The starting design was an antibody Fv modelled against the Bsr6656 protein, with residues numbered sequentially along each chain.

Target sequence: MLVIINGEQREVASVSVDALLSELDYEGTHFAIALNYDVVPKSRWAETSLKAGDEIEIITPRQGG

Starting Fv: VH: EVQLVQSGAEVKKPGSSVKVSCKASGGSFSSYGISWVRQAPGQGLEWMGAIEVKRGRTNYAQKFQGRVTITADESTSTAYMELSSLRSEDTAVYYCAREVYLSNPLDYWGQGTLVTVSS VL: NFMLTQPHSVSESPGKTVTISCTRSSGDIGDDDVQWYQQRPGSAPTTVIYEDNKRPSGVPDRFSGSIDSSSNSASLTISGLKTEDEADYYCQSFDVALFEDIFGGGTKLTVL

The Fv sat mostly on target loops. Its heavy-chain CDR-H2 and CDR-H3 lay along the target's Glu27 to Phe31 stretch. Light-chain CDR-L1 met target Pro41, Lys42 and Ser43, while CDR-L3 covered target His30 and a hydrophobic patch formed by Phe31, Ala32, Ile59 and Pro61. Every structure and effect on binding described here was computed, not measured. Each candidate was built on and compared with the incumbent, the best design up to that point.

The first candidate carried heavy-chain N104E, replacing a CDR-H3 asparagine that only grazed target Lys42. It underperformed in silico. No reliable pose emerged, so the cause was unclear, but simply placing an acid near that lysine did not help.

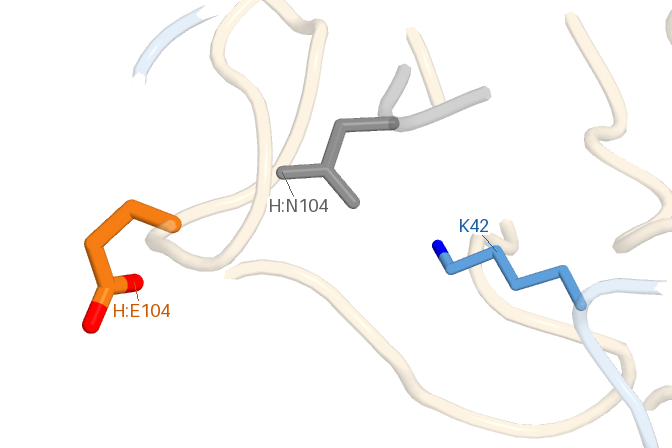
Heavy-chain N104E overlaid on the earlier pose beside target Lys42, with the old side chain gray, the new one orange and the target blue. Throughout, dashed lines are the polar contacts of just the one model drawn; the text follows the consensus of the predictions, so the two can differ.

Next, heavy-chain L102I was paired with light-chain F99Y. The leucine had rested against target Phe31 and hydrogen-bonded through its backbone to target Lys42, while the phenylalanine had covered the hydrophobic patch. Predicted affinity decreased, and the complex could not be modelled with confidence. Branching close to the backbone or a hydroxyl on a nonpolar surface might have been responsible, but the edits were not separated.

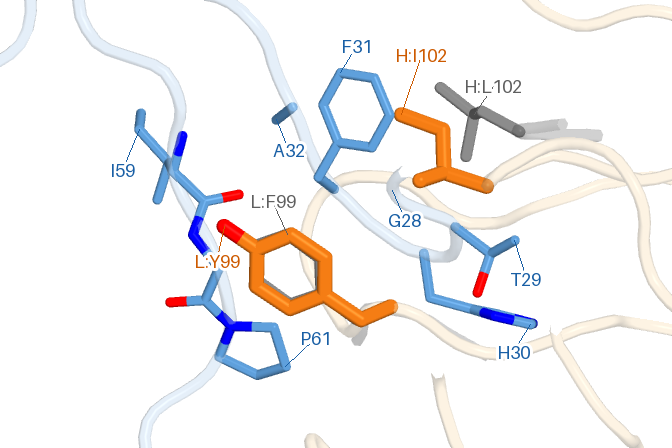
Heavy-chain L102I and light-chain F99Y overlaid on the earlier pose, with target Gly28 to Ala32 and Ile59 to Pro61.

Heavy-chain Y101P replaced a CDR-H3 tyrosine that brushed target Gly28 and Thr29. This candidate came out far ahead in the prediction and became the incumbent. The proline packed against target Glu27, and neighbouring heavy-chain Leu102 gained contact with target Tyr26 while losing its backbone hydrogen bond to Lys42. Because proline restricts the backbone, it may have held the loop in a shape that suited this surface.

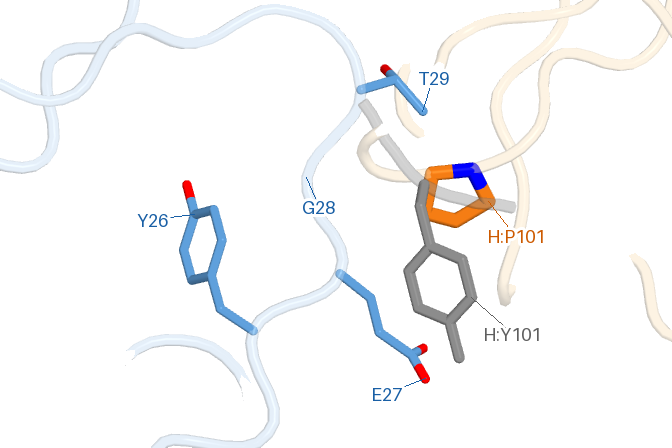
Heavy-chain Y101P with target Tyr26, Glu27, Gly28 and Thr29.

In that incumbent, heavy-chain Glu99 leaned on target His30 and hydrogen-bonded to it. The edit E99Y was predicted to weaken binding severely. There was no trustworthy pose to inspect, though an aromatic ring may have been too bulky for the base of CDR-H3.

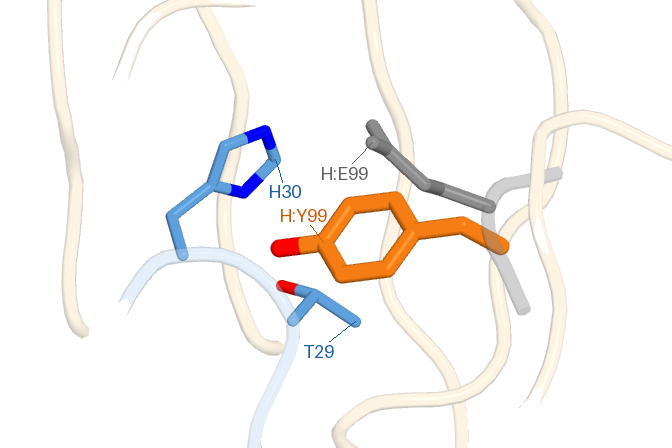
Heavy-chain E99Y overlaid on the earlier pose, near target Thr29 and His30.

Heavy-chain P101N exchanged the proline lying against target Glu27 for a small polar residue. Predicted affinity decreased sharply. The pose was uncertain, but the result fitted the idea that proline contributed something of its own, beyond removing the tyrosine's bulk.

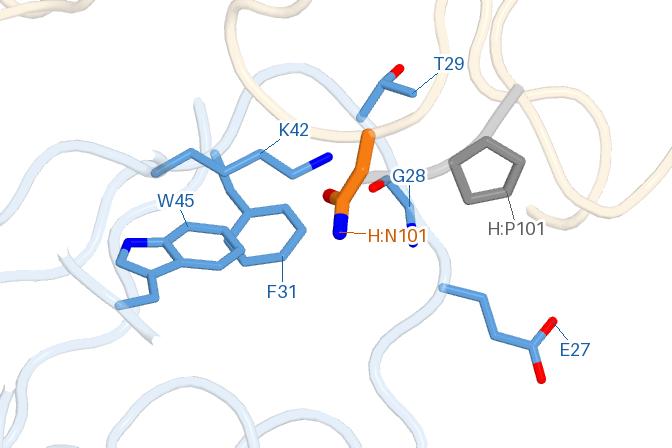
Heavy-chain P101N with target Glu27 to Thr29, Phe31, Lys42 and Trp45.

Another candidate combined heavy-chain E99V with light-chain D32E. The glutamate had been hydrogen-bonded to target His30, and the CDR-L1 aspartate had hardly reached target Lys42. The pair outperformed the incumbent in silico, and both edits were carried forward. Heavy-chain Val99 nestled against target Thr29 and His30, and light-chain Glu32 hydrogen-bonded to the backbone of target Lys42. Heavy-chain Asn104 also gained packing with target His30 and a hydrogen bond to its backbone. Valine's compact shape and glutamate's extra reach were both plausible contributors, though neither could be credited alone.

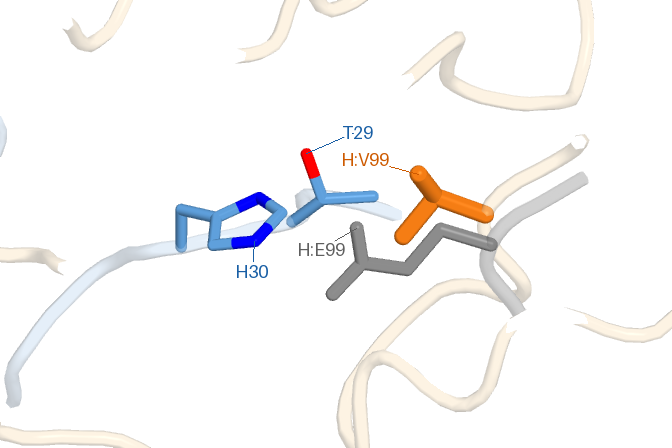
Heavy-chain E99V with target Thr29 and His30.

Heavy-chain N104S and light-chain D33N then altered the asparagine bonded to the target His30 backbone and an aspartate that formed a salt bridge with target Lys42. Together they were predicted to be damaging. The serine bonded to the backbone of target Thr29 instead, and the new asparagine made only marginal contact with Lys42. Heavy-chain Lys54 gained a salt bridge to target Glu27, and heavy-chain Leu102 recovered its backbone bond to target Lys42, but these apparently did not make up for the losses.

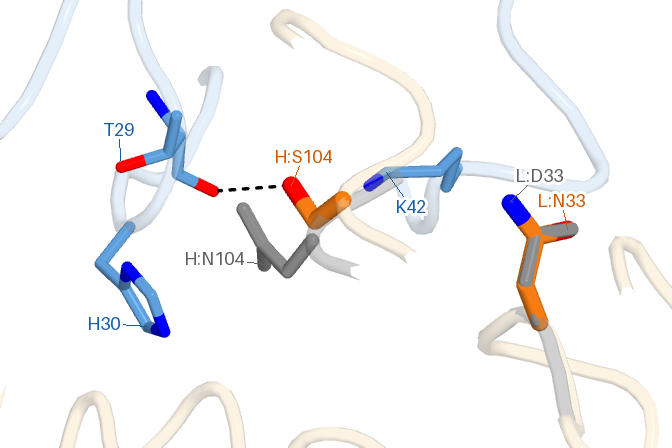
Heavy-chain N104S and light-chain D33N with target Thr29, His30 and Lys42.

Heavy-chain P101E and L102I changed adjacent CDR-H3 residues. The proline had contacted target Glu27, while the leucine had lain against target Tyr26 and Phe31 and shared a backbone-to-backbone hydrogen bond with Gly28. The candidate came out far behind in the prediction. The glutamate merely skimmed target Glu27 and Thr29, and the isoleucine touched target Leu21, Phe31 and Trp45 without the Gly28 bond. Lost rigidity, repulsion from target Glu27 and the isoleucine's different shape could each have contributed.

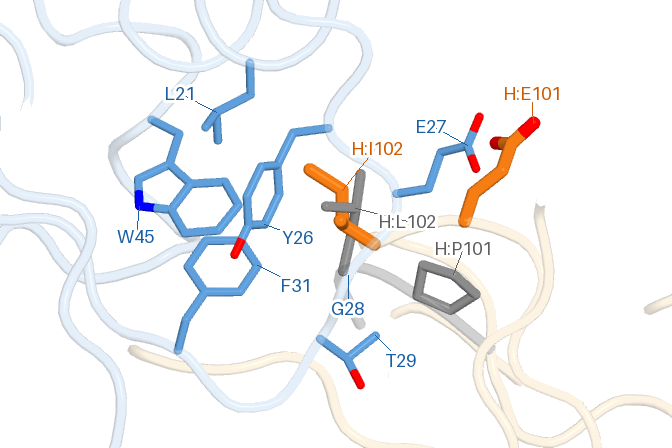
Heavy-chain P101E and L102I with target Leu21, Tyr26 to Thr29, Phe31 and Trp45.

Light-chain D31N neutralised an aspartate that sat against target Pro41 and used its backbone to hydrogen-bond with Lys42 and Ser43. Predicted affinity was essentially unchanged, and the incumbent stayed. Asparagine kept the packing and the backbone-to-backbone bonds, though a further bond to target Ser43 disappeared. This suggested that backbone placement mattered more here than charge.

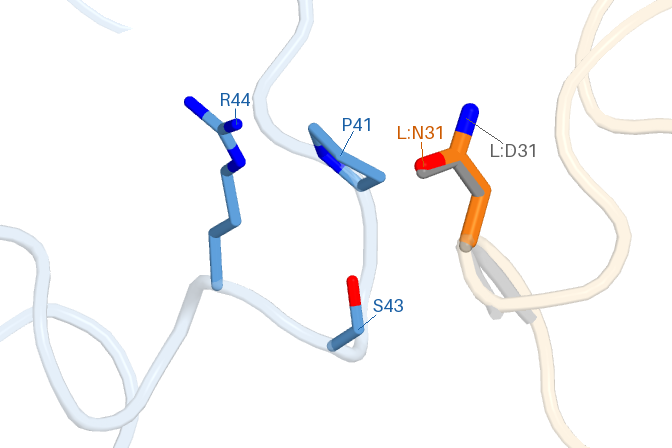
Light-chain D31N with target Pro41, Ser43 and Arg44.

Light-chain E32D and F94L shortened the glutamate bonded to the target Lys42 backbone and replaced a CDR-L3 ring resting on target His30. This combination underperformed by a wide margin in silico. The aspartate lost the hydrogen bond, and light-chain Asp31 lost a backbone bond to target Ser43. The leucine still touched target His30, as light-chain Phe99 now did too. A looser CDR-L1 hold, the loss of an aromatic partner for the histidine, or both might explain the drop.

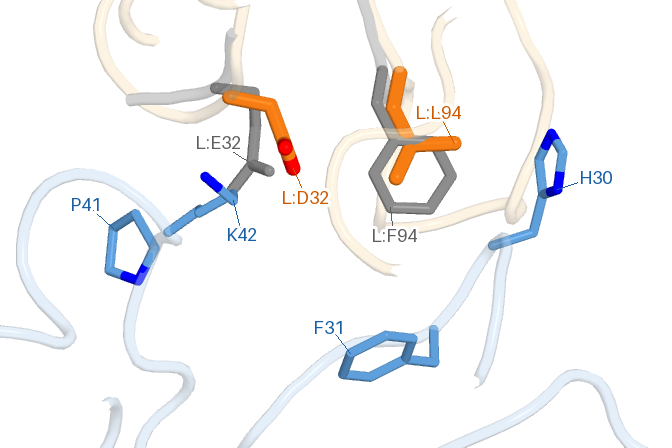
Light-chain E32D and F94L with target His30, Phe31, Pro41 and Lys42.

Heavy-chain S103D put an acid in place of a serine that scarcely met target Lys42. The edit was predicted to weaken binding. The aspartate did form a salt bridge with that lysine, so the contacts did not explain the result. Stripping water from another carboxylate may have cost more than the bridge returned, since light-chain Asp33 already paired with the lysine.

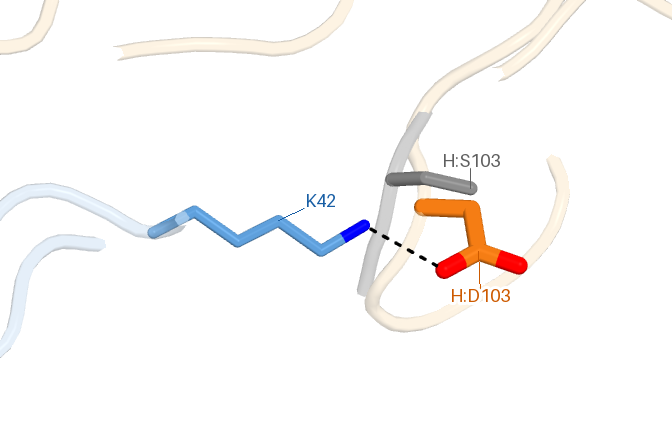
Heavy-chain S103D with target Lys42.

In CDR-L3, light-chain D101F replaced an aspartate that hydrogen-bonded to target His30. A large decrease in predicted affinity followed. The ring lay against the histidine but could not supply that bond. Heavy-chain Asn104 also lost its packing with target His30, and light-chain Asp31 lost a backbone bond to target Ser43. The site seemed to need a small polar partner more than added hydrophobic surface.

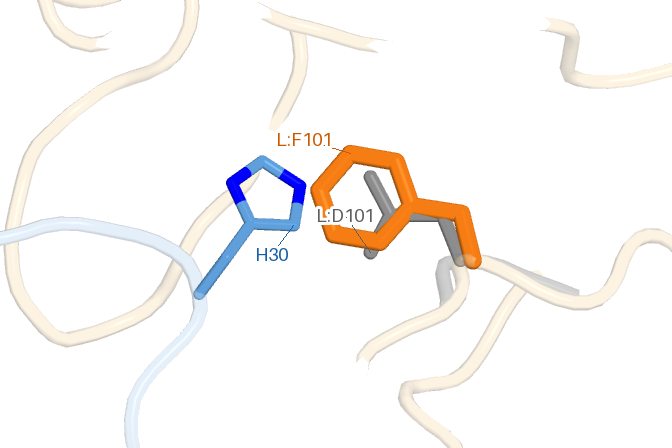
Light-chain D101F with target His30.

Light-chain F99I changed the ring spanning target Phe31, Ala32, Ile59, Thr60 and Pro61. It was predicted to be tolerated, with no clear gain, and was not kept. Isoleucine retained target Ile59 to Pro61 but traded Phe31 and Ala32 for His30. Elsewhere, heavy-chain Arg57 bonded to target Tyr26 and heavy-chain Pro101 reached target Thr29, while light-chain Asp33 lost its packing with target Lys42. An aromatic ring appeared to be dispensable here.

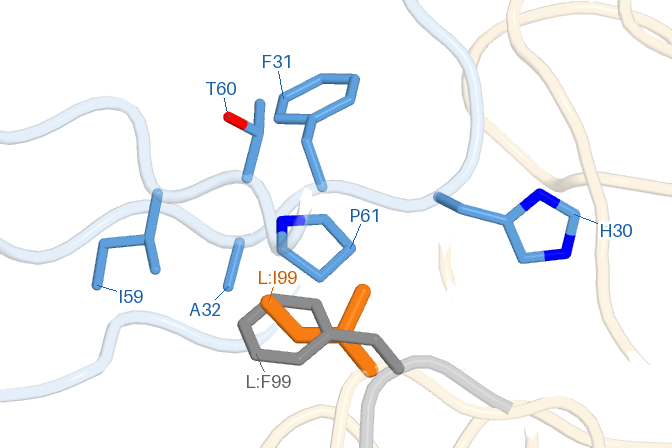
Light-chain F99I with target His30 to Ala32 and Ile59 to Pro61.

Light-chain G30S added a side chain to a glycine whose backbone hydrogen-bonded to target Ser43. The candidate came out about level in the prediction, leaving the incumbent in place. Serine made the same backbone bond, and its hydroxyl found no target partner, which probably explained the lack of change.

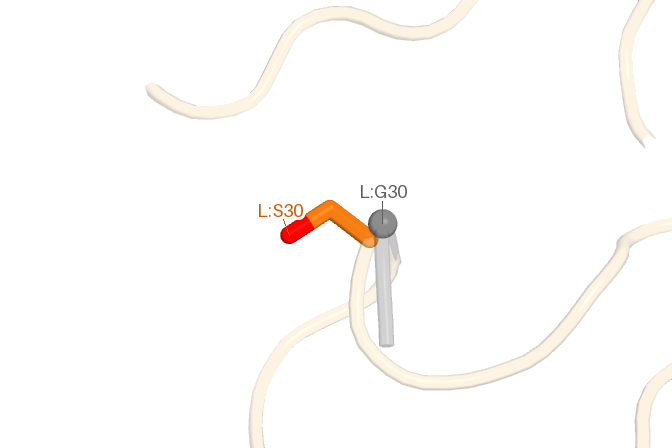
Light-chain G30S, with no target residue near enough to be drawn.

With light-chain F99L, leucine replaced the phenylalanine covering target Phe31, Ala32 and Ile59 to Pro61. Predicted affinity increased, and the edit was kept. Leucine gave up target Ala32 but held the rest, and heavy-chain Pro101 gained contact with target Thr29. Isoleucine had produced that same gain, so leucine's advantage more likely came from its fit to the patch, including the retained contact with target Phe31.

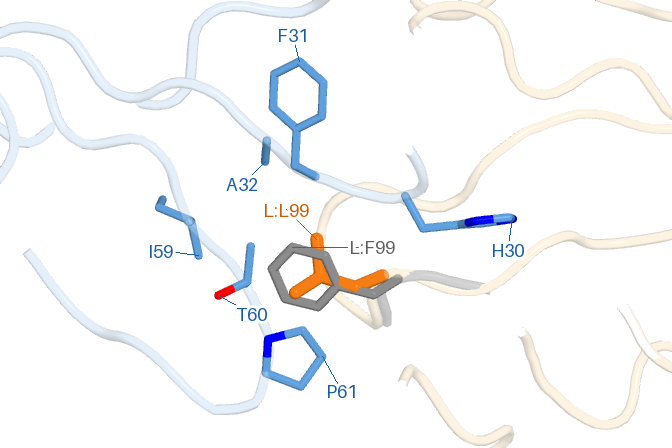
Light-chain F99L with target His30 to Ala32 and Ile59 to Pro61.

That candidate was the best overall, carrying heavy-chain E99V and Y101P with light-chain D32E and F99L. It far outperformed the starting design in silico, and its interface was modelled with confidence.

Final Fv: VH: EVQLVQSGAEVKKPGSSVKVSCKASGGSFSSYGISWVRQAPGQGLEWMGAIEVKRGRTNYAQKFQGRVTITADESTSTAYMELSSLRSEDTAVYYCARVVPLSNPLDYWGQGTLVTVSS VL: NFMLTQPHSVSESPGKTVTISCTRSSGDIGDEDVQWYQQRPGSAPTTVIYEDNKRPSGVPDRFSGSIDSSSNSASLTISGLKTEDEADYYCQSFDVALLEDIFGGGTKLTVL

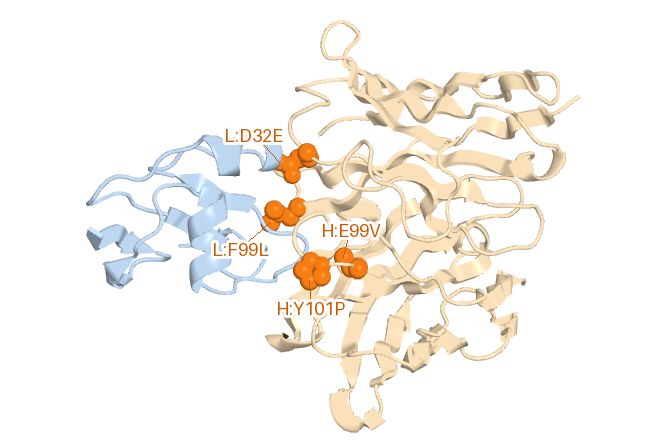
The whole final complex, with the target pale blue, the binder pale orange and the side chains that differ from the start as orange spheres.

The predictions favored a binder that fitted compact CDR-H3 side chains against the target's Glu27 to Phe31 loop. Heavy-chain Pro101 had the clearest support, while the evidence for heavy-chain Val99 and Leu102 came from paired edits. Around target His30, the preferred design combined hydrogen bonds from light-chain Asp101 and heavy-chain Asn104 with packing from light-chain Phe94. On the adjoining hydrophobic patch, leucine suited light-chain position 99 better than phenylalanine or isoleucine did.

At target Pro41 to Ser43, the favored arrangement used CDR-L1 backbone hydrogen bonds, a salt bridge from light-chain Asp33 and the reach of light-chain Glu32, although neither acid was tested alone. Light-chain positions 30 and 31 accepted conservative edits. The predictions argued against replacing heavy-chain Pro101, putting large aromatics at heavy-chain 99 or light-chain 101, and adding acids at heavy-chain 103 or 104 merely because target Lys42 was nearby.